Scientist: This site on a TLDc domain-containing protein mixes greasy side chains with acidic ones, and strands with loops. A nanobody has to cover the hydrophobic parts without leaving polar groups buried and unpaired. I number each chain sequentially, with no antibody scheme.

The target is: MGGMDCNTSTLTVIRDNCGQVFGAFCPTTLRISMSYYGTGHTFLFSFSPQLQVYEWKFSNSFFVKGSPDYLAFGGGGGLFGLWLDDGLIRGQSQRCDTFDNDVLSSSDDFLINDLEVWAIS

The starting nanobody is: QVQLQESGGGLVQSGGSLRLSCAASRNIIIAYSRGWYRQAPGNQRELVASISLLGATNYVDSVKGRFTISRDIAENTVYLQMNSLNPEDTAVYYCKGEKRGFGGTYDYWGKGTQVTVSS

Predicted starting complex, target first:
Amino acid sequence: MGGMDCNTSTLTVIRDNCGQVFGAFCPTTLRISMSYYGTGHTFLFSFSPQLQVYEWKFSNSFFVKGSPDYLAFGGGGGLFGLWLDDGLIRGQSQRCDTFDNDVLSSSDDFLINDLEVWAIS
Amino acid sequence: QVQLQESGGGLVQSGGSLRLSCAASRNIIIAYSRGWYRQAPGNQRELVASISLLGATNYVDSVKGRFTISRDIAENTVYLQMNSLNPEDTAVYYCKGEKRGFGGTYDYWGKGTQVTVSS
């Protein structure tokens, strides 16, 4: 892990092909890791149909996972709150234990039309 | 809309080192990945090194062990540390960004910085 990057928060914002806007806030940098990382300040959000913020439910510590093959936020029981494939073309959202979130898009599977990651300091 | 500015190029003797920097305009990371490419006269532009959104790195075989790509997310800057340079590394080095938008992936490039390695 880079020492320069450890304090940088990131906001991931996605608009899917149906126009739904949603994403995740991560209080640490996004990185490859074989295990979950992040802190309980991590949250998911959706603007569809109206703004909802899904904060940590204290159920587990499965905040962020950066696999070589995907990026995910929230976990438990084989489900991911927000899952993005390696190419950032496809994603999935399901109710996960970490955030007890609603599906963030209009369906469990979505195509990514736009993706932005913002560095917040 | 995102503009990339390379710096750090120059003339160096064989065996020497240089560090290239690629700063993006403003503190917005709109990136699938970022990378360094190079082009010598008469050749096609070739990948040198890339770094993904998650920090995964990739290198062309000819630079492995000698070059290191890294980034500073807060400054939206990507670096290329070039060690053990040889005359075959002489080229214009370009920074590239990739962005996911409008249902597709598209590239944006810097103007390039010259690296010249003398024997």
């Amino acid at each position: 892990m880079g020492g320069m990057d450890c304090n940088t928060s990131t906001l991931t914002v996605i608009r899917d092909n149906c126009g739904q806007v949603f994403g995740a806030f991560c209080p640490t940098t996004l990185r490859i890791s074989m295990s979950y990382y992040g802190t309980g300040h991590t949250f998911l959000f959706s603007f569809s149909p109206q703004l909802q913020v899904y904060e940590w439910k204290f159920s587990n510590s499965f905040f962020v996972k950066g696999s070589p093959d995907y990026l995910a936020f929230g976990g438990g029981g084989g489900l991911f709150g927000l899952w993005l494939d390696d190419g950032l073309i496809r994603g999935q959202s399901q109710r996960c234990d970490t955030f007890d979130n609603d599906v963030l898009s209009s369906s469990d599977d979505f195509l990514i039309n736009d993706l932005e990651v913002w560095a917040i300091s | 809309q995102v503009q990339l500015q390379e710096s750090g190029g120059g003339l160096v003797q064989s065996g020497g080192s240089l560090r290239l920097s690629c700063a993006a305009s403003r503190n917005i990371i709109i990136a699938y990945s970022r990378g360094w490419y190079r082009q010598a006269p008469g050749n096609q532009r070739e990948l040198v090194a890339s770094i993904s959104l998650l920090g995964a790195t990739n290198y062309v075989d000819s630079v492995k062990g000698r070059f290191t790509i890294s980034r500073d997310i807060a400054e939206n800057t990507v670096y290329l540390q070039m060690n053990s340079l040889n005359p075959e590394d002489t080229a214009v080095y370009y920074c590239k960004g990739e962005k996911r938008g409008f249902g597709g992936t598209y590239d944006y490039w810097g103007k390039g910085t010259q690296v010249t390695v003398s024997s």

How does it sit?

Colleague: CDR1 lies along the target's strand around Val117, CDR2 meets the target's Leu30 to Ile32, and CDR3 runs beside its Ile112 to Leu115. These structures and all the binding effects come from calculation, not from experiment. Each round is compared with the reference, the leading design at that point.

Scientist: What does the nanobody's Ala56 to Lys do in CDR2?

Colleague: Computed binding stays about level. Alanine only grazes the target's Ile32, while the longer lysine rests against it. That added contact brings no evident benefit, so the reference keeps alanine.

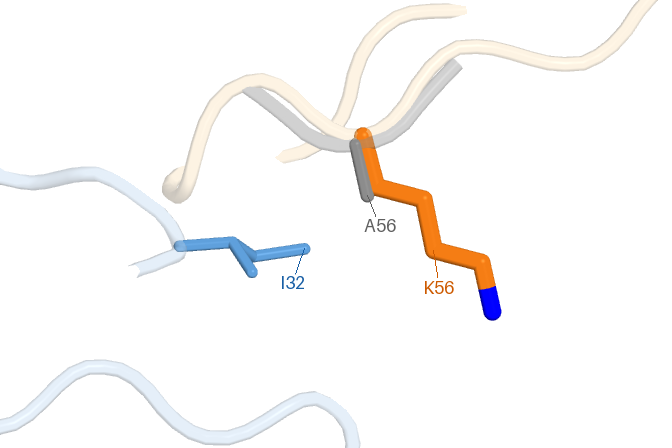
Ala56 to Lys beside the target's Ile32, with the old side chain gray, the new one orange and target residues blue. Throughout, dashed lines are the polar contacts of just the one model drawn; the text goes by what most predictions agree on, which may be fewer bonds.

Scientist: And Arg100 to Ala, in CDR3?

Colleague: That is predicted to diminish binding. Arginine's side chain hydrogen-bonds to the backbone of the target's Leu88 and Ile112 and lies against its Ile89, while its main chain pairs with the target's Leu115. Alanine keeps none of this, just brushing the target's Asn113 and Leu115. The nanobody's Phe102 finds new contacts, but they apparently cannot replace a long hydrogen-bond donor.

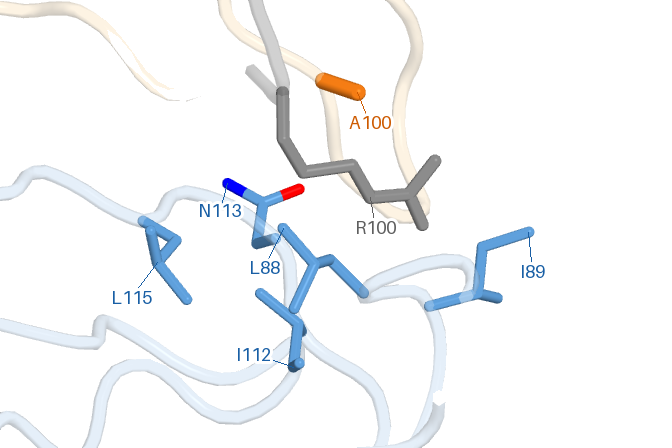
Arg100 to Ala, with the target's Leu88, Ile89, Ile112, Asn113 and Leu115.

Scientist: Next door, what about Gly101 to Phe?

Colleague: It is a poorer predicted binder. Glycine hardly touches the target's Asn113 and Asp114, whereas phenylalanine presses against Asp114. A hydrophobic ring is a poor partner for a carboxylate, and the loop may also need glycine's flexibility. Glycine stays.

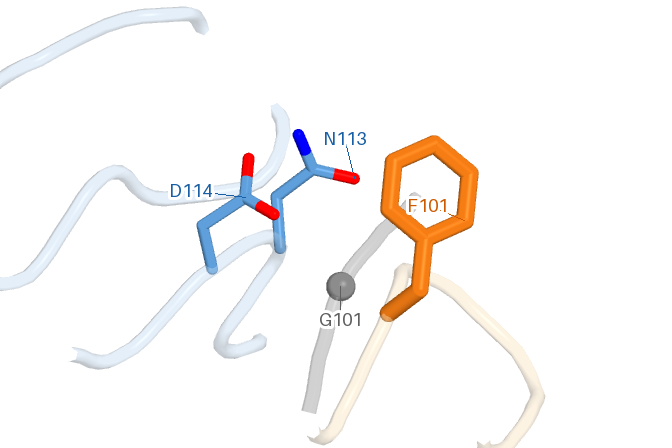
Gly101 to Phe near the target's Asn113 and Asp114.

Scientist: How does Ile29 to Val fare in CDR1?

Colleague: There is no real change in silico. Valine keeps the backbone hydrogen bond and side-chain contact with the target's Val117, but no longer reaches its Ala119. That contact seems dispensable, though with nothing gained the reference is unchanged.

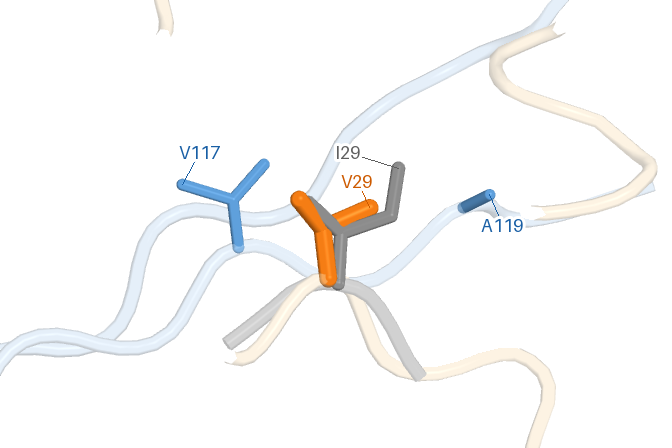
Ile29 to Val with the target's Val117 and Ala119.

Scientist: Suppose Tyr32 to Ser in CDR1 comes together with Leu54 to Phe in CDR2.

Colleague: Computed binding goes down sharply. In the reference, Tyr32 leans on the target's Leu88. Leu54 nestles among the target's Leu30, Arg31, Ile32, Gly66 and Leu71, and pairs its backbone with that Ile32. The variant has no reliable placement. Serine may give up hydrophobic cover, or phenylalanine may crowd a snug spot, but this round cannot separate the two.

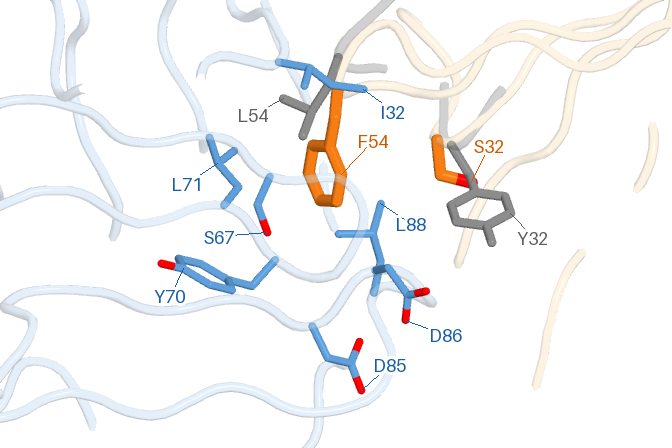
Leu54 to Phe and Tyr32 to Ser, with target residues including Ile32, Tyr70, Leu71 and Leu88.

Scientist: What happens with Arg100 to Leu?

Colleague: It is expected to be a much weaker binder, and its position on the target becomes uncertain. Leucine is greasy enough for the target's Ile89, but its side chain cannot donate hydrogen bonds to the backbone of the target's Leu88 and Ile112. That fits the alanine result, although the contacts don't explain why leucine fares even worse.

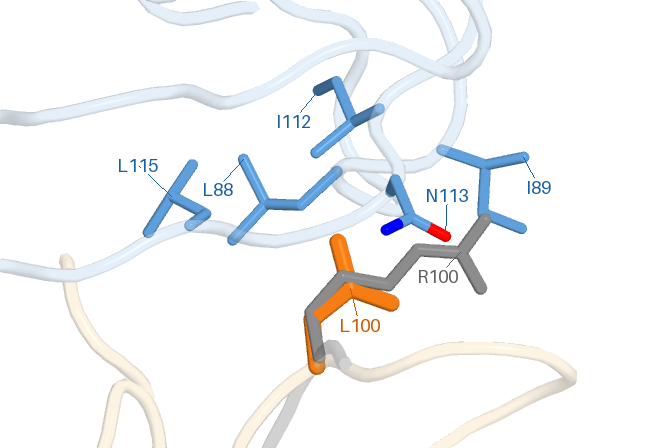
Arg100 to Leu, with the target's Leu88, Ile89, Ile112, Asn113 and Leu115.

Scientist: And Leu54 to Gly?

Colleague: It underperforms badly in silico, with no dependable binding arrangement. Glycine could in principle still make the backbone bond to the target's Ile32, but it has no side chain to fill the space between the target's Leu30, Ile32 and Leu71. I infer that this way of binding relies on filling it.

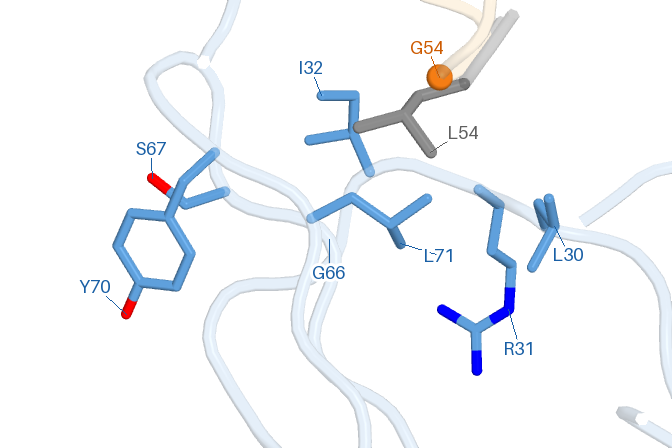
Leu54 to Gly, with the variant laid onto the earlier design's pose near the target's Leu30, Ile32, Gly66 and Leu71.

Scientist: What about Leu54 to Arg, combined with Gly103 to Asp in CDR3?

Colleague: Predicted binding is about the same, but the nanobody docks differently. Arg54 leaves leucine's hydrophobic niche and forms salt bridges with the target's Asp69 and Asp86. Gly103 had hydrogen-bonded through its backbone to the target's Asn113, whereas Asp103 lies against the target's Phe62. This is a different interface, so it does not show that either mutation suits the original one. Neither is kept.

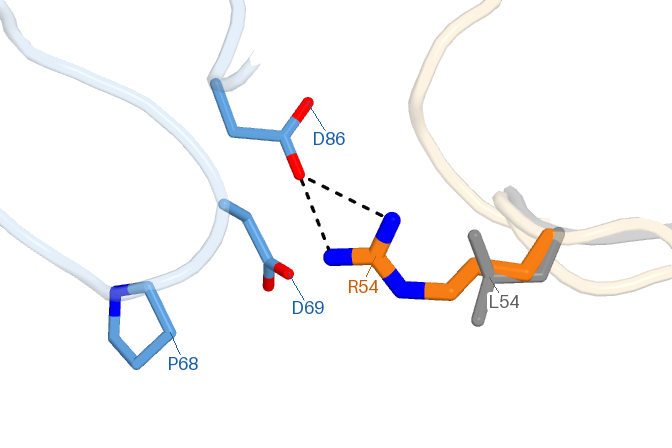
Leu54 to Arg, with the old binder laid onto the new pose near the target's Pro68, Asp69 and Asp86.

Scientist: One step along CDR3, what does Gly104 to Arg give?

Colleague: It is predicted to boost binding, and the variant becomes the reference. Neither glycine nor arginine makes a lasting contact with the target, so the contacts don't explain the gain. Arginine might restrain the loop or complement the target's acidic character from a distance, but both are guesses.

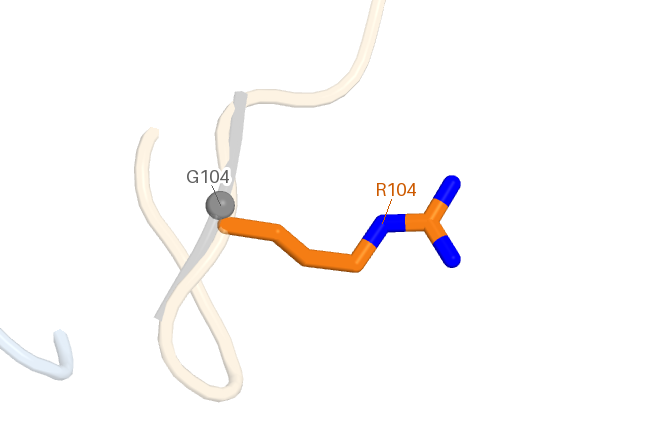
Gly104 to Arg, with no target residue close enough to be drawn.

Scientist: With Arg104 in place, how do Ala56 to Leu and Gly103 to Tyr do together?

Colleague: Computed binding goes down. Leu56 gains contact with the target's Ile32, but Tyr103 loses glycine's backbone bonding to the target's Asn113 and finds no steady partner. The nanobody's Tyr32, Leu53 and Arg100 also lose hydrophobic contacts, while its Phe102 picks up new ones. A disturbed CDR3 is plausible, but neither mutation is isolated, and both are dropped.

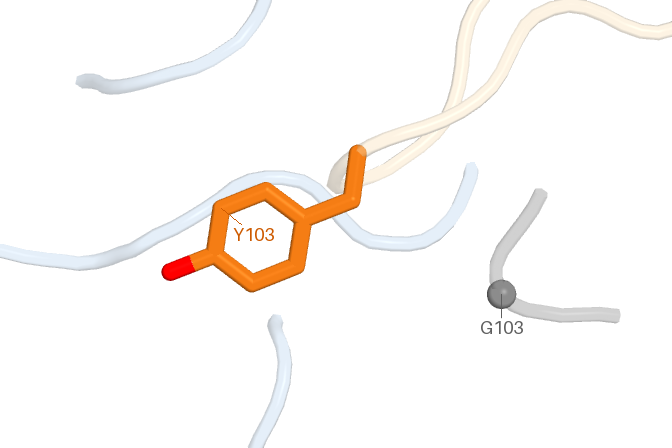
Gly103 to Tyr, with the old binder laid onto the new pose and no target residue near enough to be drawn.

Scientist: What about Leu53 to Met, in CDR2?

Colleague: That makes a poorer predicted binder. Leucine touches the target's Leu30 and Val117, bridging a loop and a strand. Methionine gives these up for the target's Leu88. Both side chains are hydrophobic, so leucine's branched shape probably matters here.

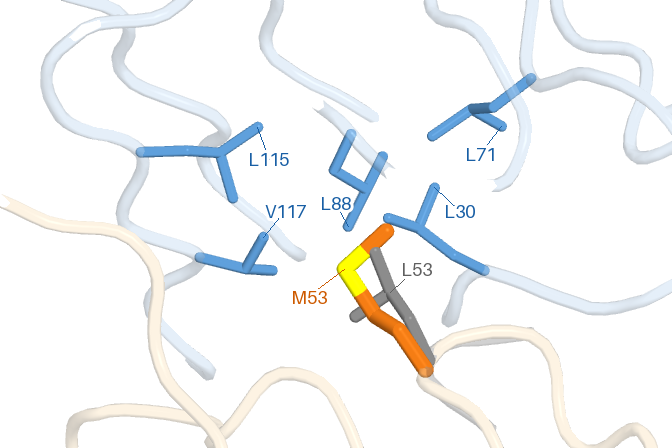
Leu53 to Met among the target's Leu30, Leu71, Leu88, Leu115 and Val117.

Scientist: How does Arg100 to Leu behave now that the reference carries Arg104?

Colleague: Computed binding again falls steeply, and no trustworthy placement emerges. In this reference, Arg100 still lies against the target's Ile89 and bonds to the backbone of its Ile112 and Leu115. Another arginine further along the loop evidently cannot stand in, which suggests that placement matters beyond overall charge.

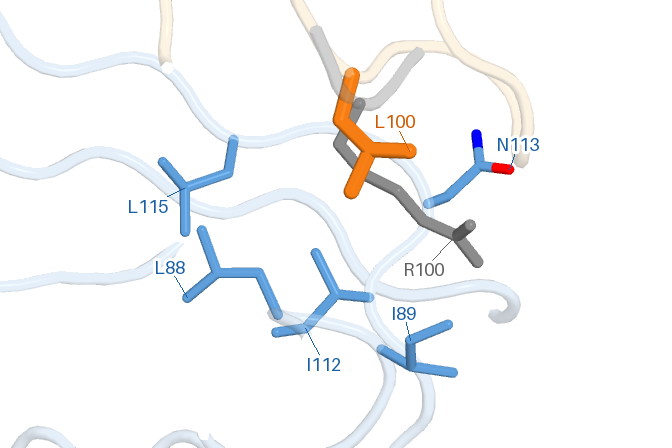
Arg100 to Leu, with the target's Leu88, Ile89, Ile112, Asn113 and Leu115.

Scientist: And Leu53 to Pro?

Colleague: It is expected to be a far weaker binder, without a well-defined position on the target. Proline is probably too short to span the target's Leu30 and Val117 as leucine does. Its ring also restricts the backbone, which could displace the nanobody's neighboring Leu54.

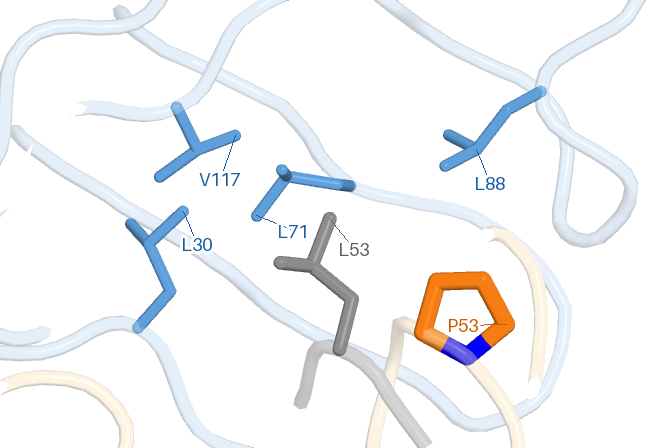
Leu53 to Pro near the target's Leu30, Leu71, Leu88 and Val117.

Scientist: Take Arg100 to Asn along with Phe102 to Tyr, both in CDR3.

Colleague: The pair underperforms by a wide margin in silico. Asn100 only skims the target's Gly87 to Ile89, without arginine's hydrogen bonds. Tyr102 touches the target's Asn113 but loses Phe102's backbone bonds to the target's Asn113 and Asp114. The nanobody's Gly103 loses its bonding too, and its Leu53 leaves the target's Leu30. Asparagine may be too short despite being polar, though tyrosine could share the blame.

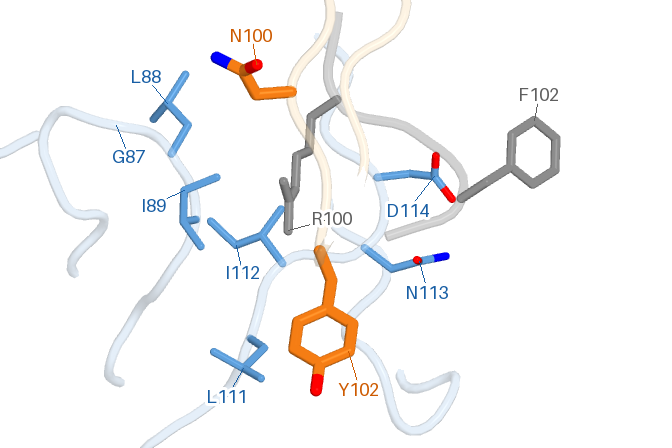
Arg100 to Asn and Phe102 to Tyr, with the target's Gly87 to Ile89 and Leu111 to Asp114.

Scientist: What comes of Ile29 to Pro with Phe102 to Asn?

Colleague: Computed binding goes up, and both mutations enter the reference. Ile29, which by this stage only grazes the target's Val117, gives way to a proline resting on the target's Glu116 and Trp118. Proline rings often sit well against aromatics and can stiffen a loop. Asn102 keeps phenylalanine's backbone bonds to the target's Asn113 and Asp114. The new contacts are at position 29, but this round alone cannot assign the credit.

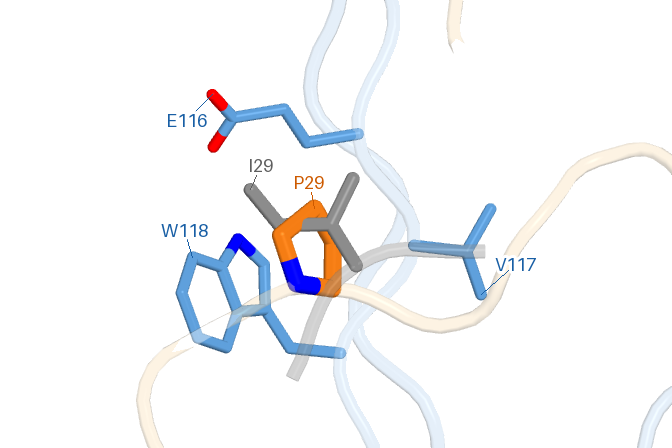
Ile29 to Pro beside the target's Glu116, Val117 and Trp118.

Scientist: Staying in CDR1, what about Tyr32 to Ile?

Colleague: That is predicted to boost binding greatly, and it is carried forward. Tyrosine and isoleucine both lie against the target's Leu88, so the contacts alone don't account for the size of the gain. A compact aliphatic side chain may fit that leucine more closely than a broad ring with a hydroxyl.

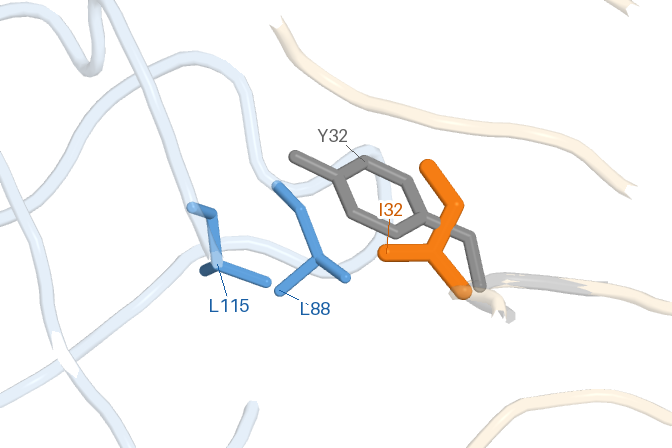
Tyr32 to Ile with the target's Leu88 and Leu115.

Scientist: And Asn27 to Met, in the same loop?

Colleague: It is neither a better nor a poorer predicted binder. Asparagine and methionine each make only glancing contact with the target's Trp118. Extra hydrophobicity presumably offers little when it stays at the rim, so asparagine remains.

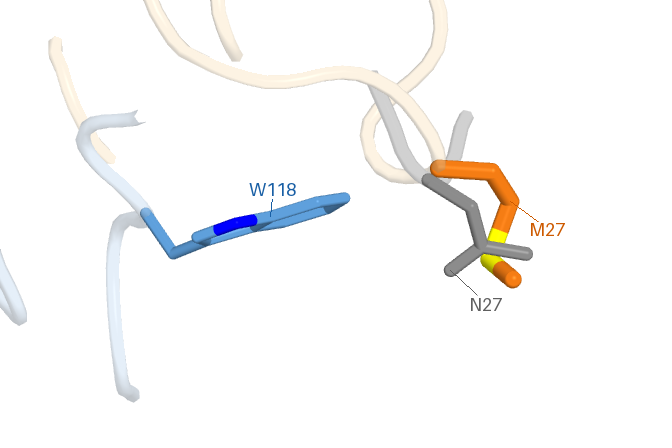
Asn27 to Met near the target's Trp118.

Scientist: What does Ala56 to Lys do against this reference?

Colleague: Computed binding hardly moves. This time lysine, like alanine, merely brushes the target's Ile32. With a neutral result in both backgrounds, the position looks peripheral, and alanine stays.

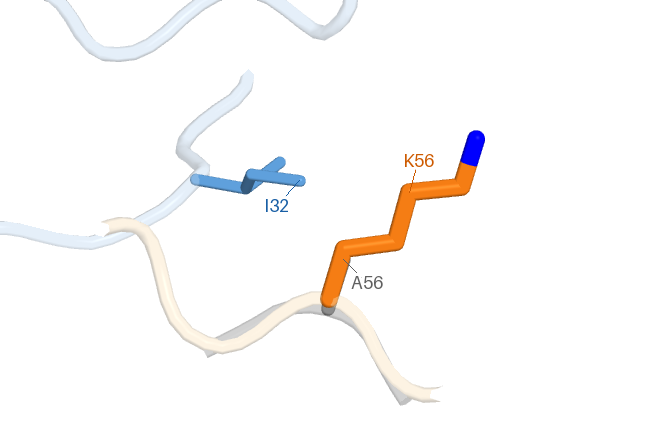
Ala56 to Lys beside the target's Ile32.

Scientist: What if the earlier change is reversed, with Asn102 to Phe?

Colleague: The two perform about equally in silico, so asparagine is retained. Either residue bonds to the target's Asn113 and Asp114 through its own backbone, which may be why such different side chains serve. It also points to Pro29 as the likelier source of the earlier joint gain, although position 32 has changed since then.

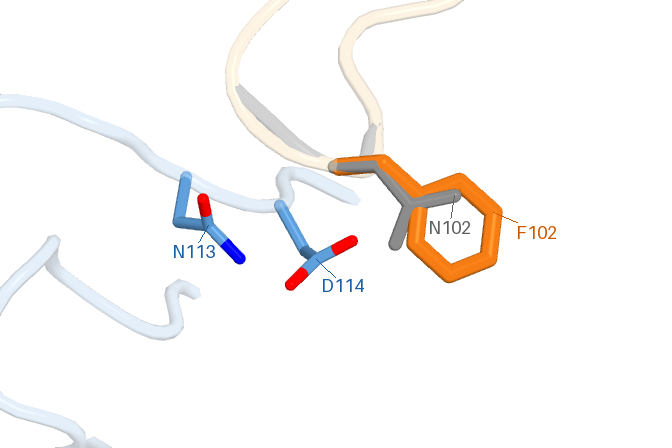
Asn102 to Phe with the target's Asn113 and Asp114.

Scientist: Which design comes out on top?

Colleague: The one carrying Ile29 to Pro, Tyr32 to Ile, Phe102 to Asn and Gly104 to Arg. It is expected to be a much stronger binder than the start, and its interface is modelled with confidence.

Its sequence is: QVQLQESGGGLVQSGGSLRLSCAASRNIPIAISRGWYRQAPGNQRELVASISLLGATNYVDSVKGRFTISRDIAENTVYLQMNSLNPEDTAVYYCKGEKRGNGRTYDYWGKGTQVTVSS

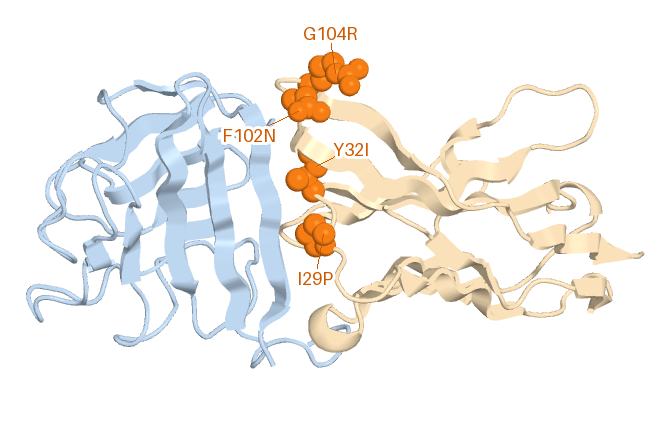
The whole final complex, with the target pale blue, the binder pale orange and the side chains that differ from the start as orange spheres.

Scientist: So what does this target want from a binder?

Colleague: The predictions favor well-fitted aliphatic side chains alongside backbone hydrogen bonding. In CDR2, that means Leu53 bridging the target's Leu30 and Val117, and Leu54 filling the niche by its Leu30, Ile32 and Leu71. In CDR1, they favor isoleucine at position 32 against the target's Leu88, and probably proline at 29 against its Trp118. The nanobody's Ile30 now makes the backbone bond to the target's Val117, and its framework Arg71 and Ile73 add contacts, though none of these three is probed by mutation.

In CDR3, the predictions favor Arg100, a long donor that reaches the target's backbone at Ile112 while lying against its Ile89 and Leu115. Positions 102 and 103 engage the target around Asn113 through their main chains, with asparagine or phenylalanine at 102 and glycine at 103. Arginine is favored at 104, for reasons that remain unclear.

The changes to avoid, on these predictions, are replacing Arg100, stripping away Leu54's side chain, putting methionine or proline at 53, and placing an aromatic ring at 101 or possibly 103. Longer side chains at the rim positions 27 and 56 bring no computed gain.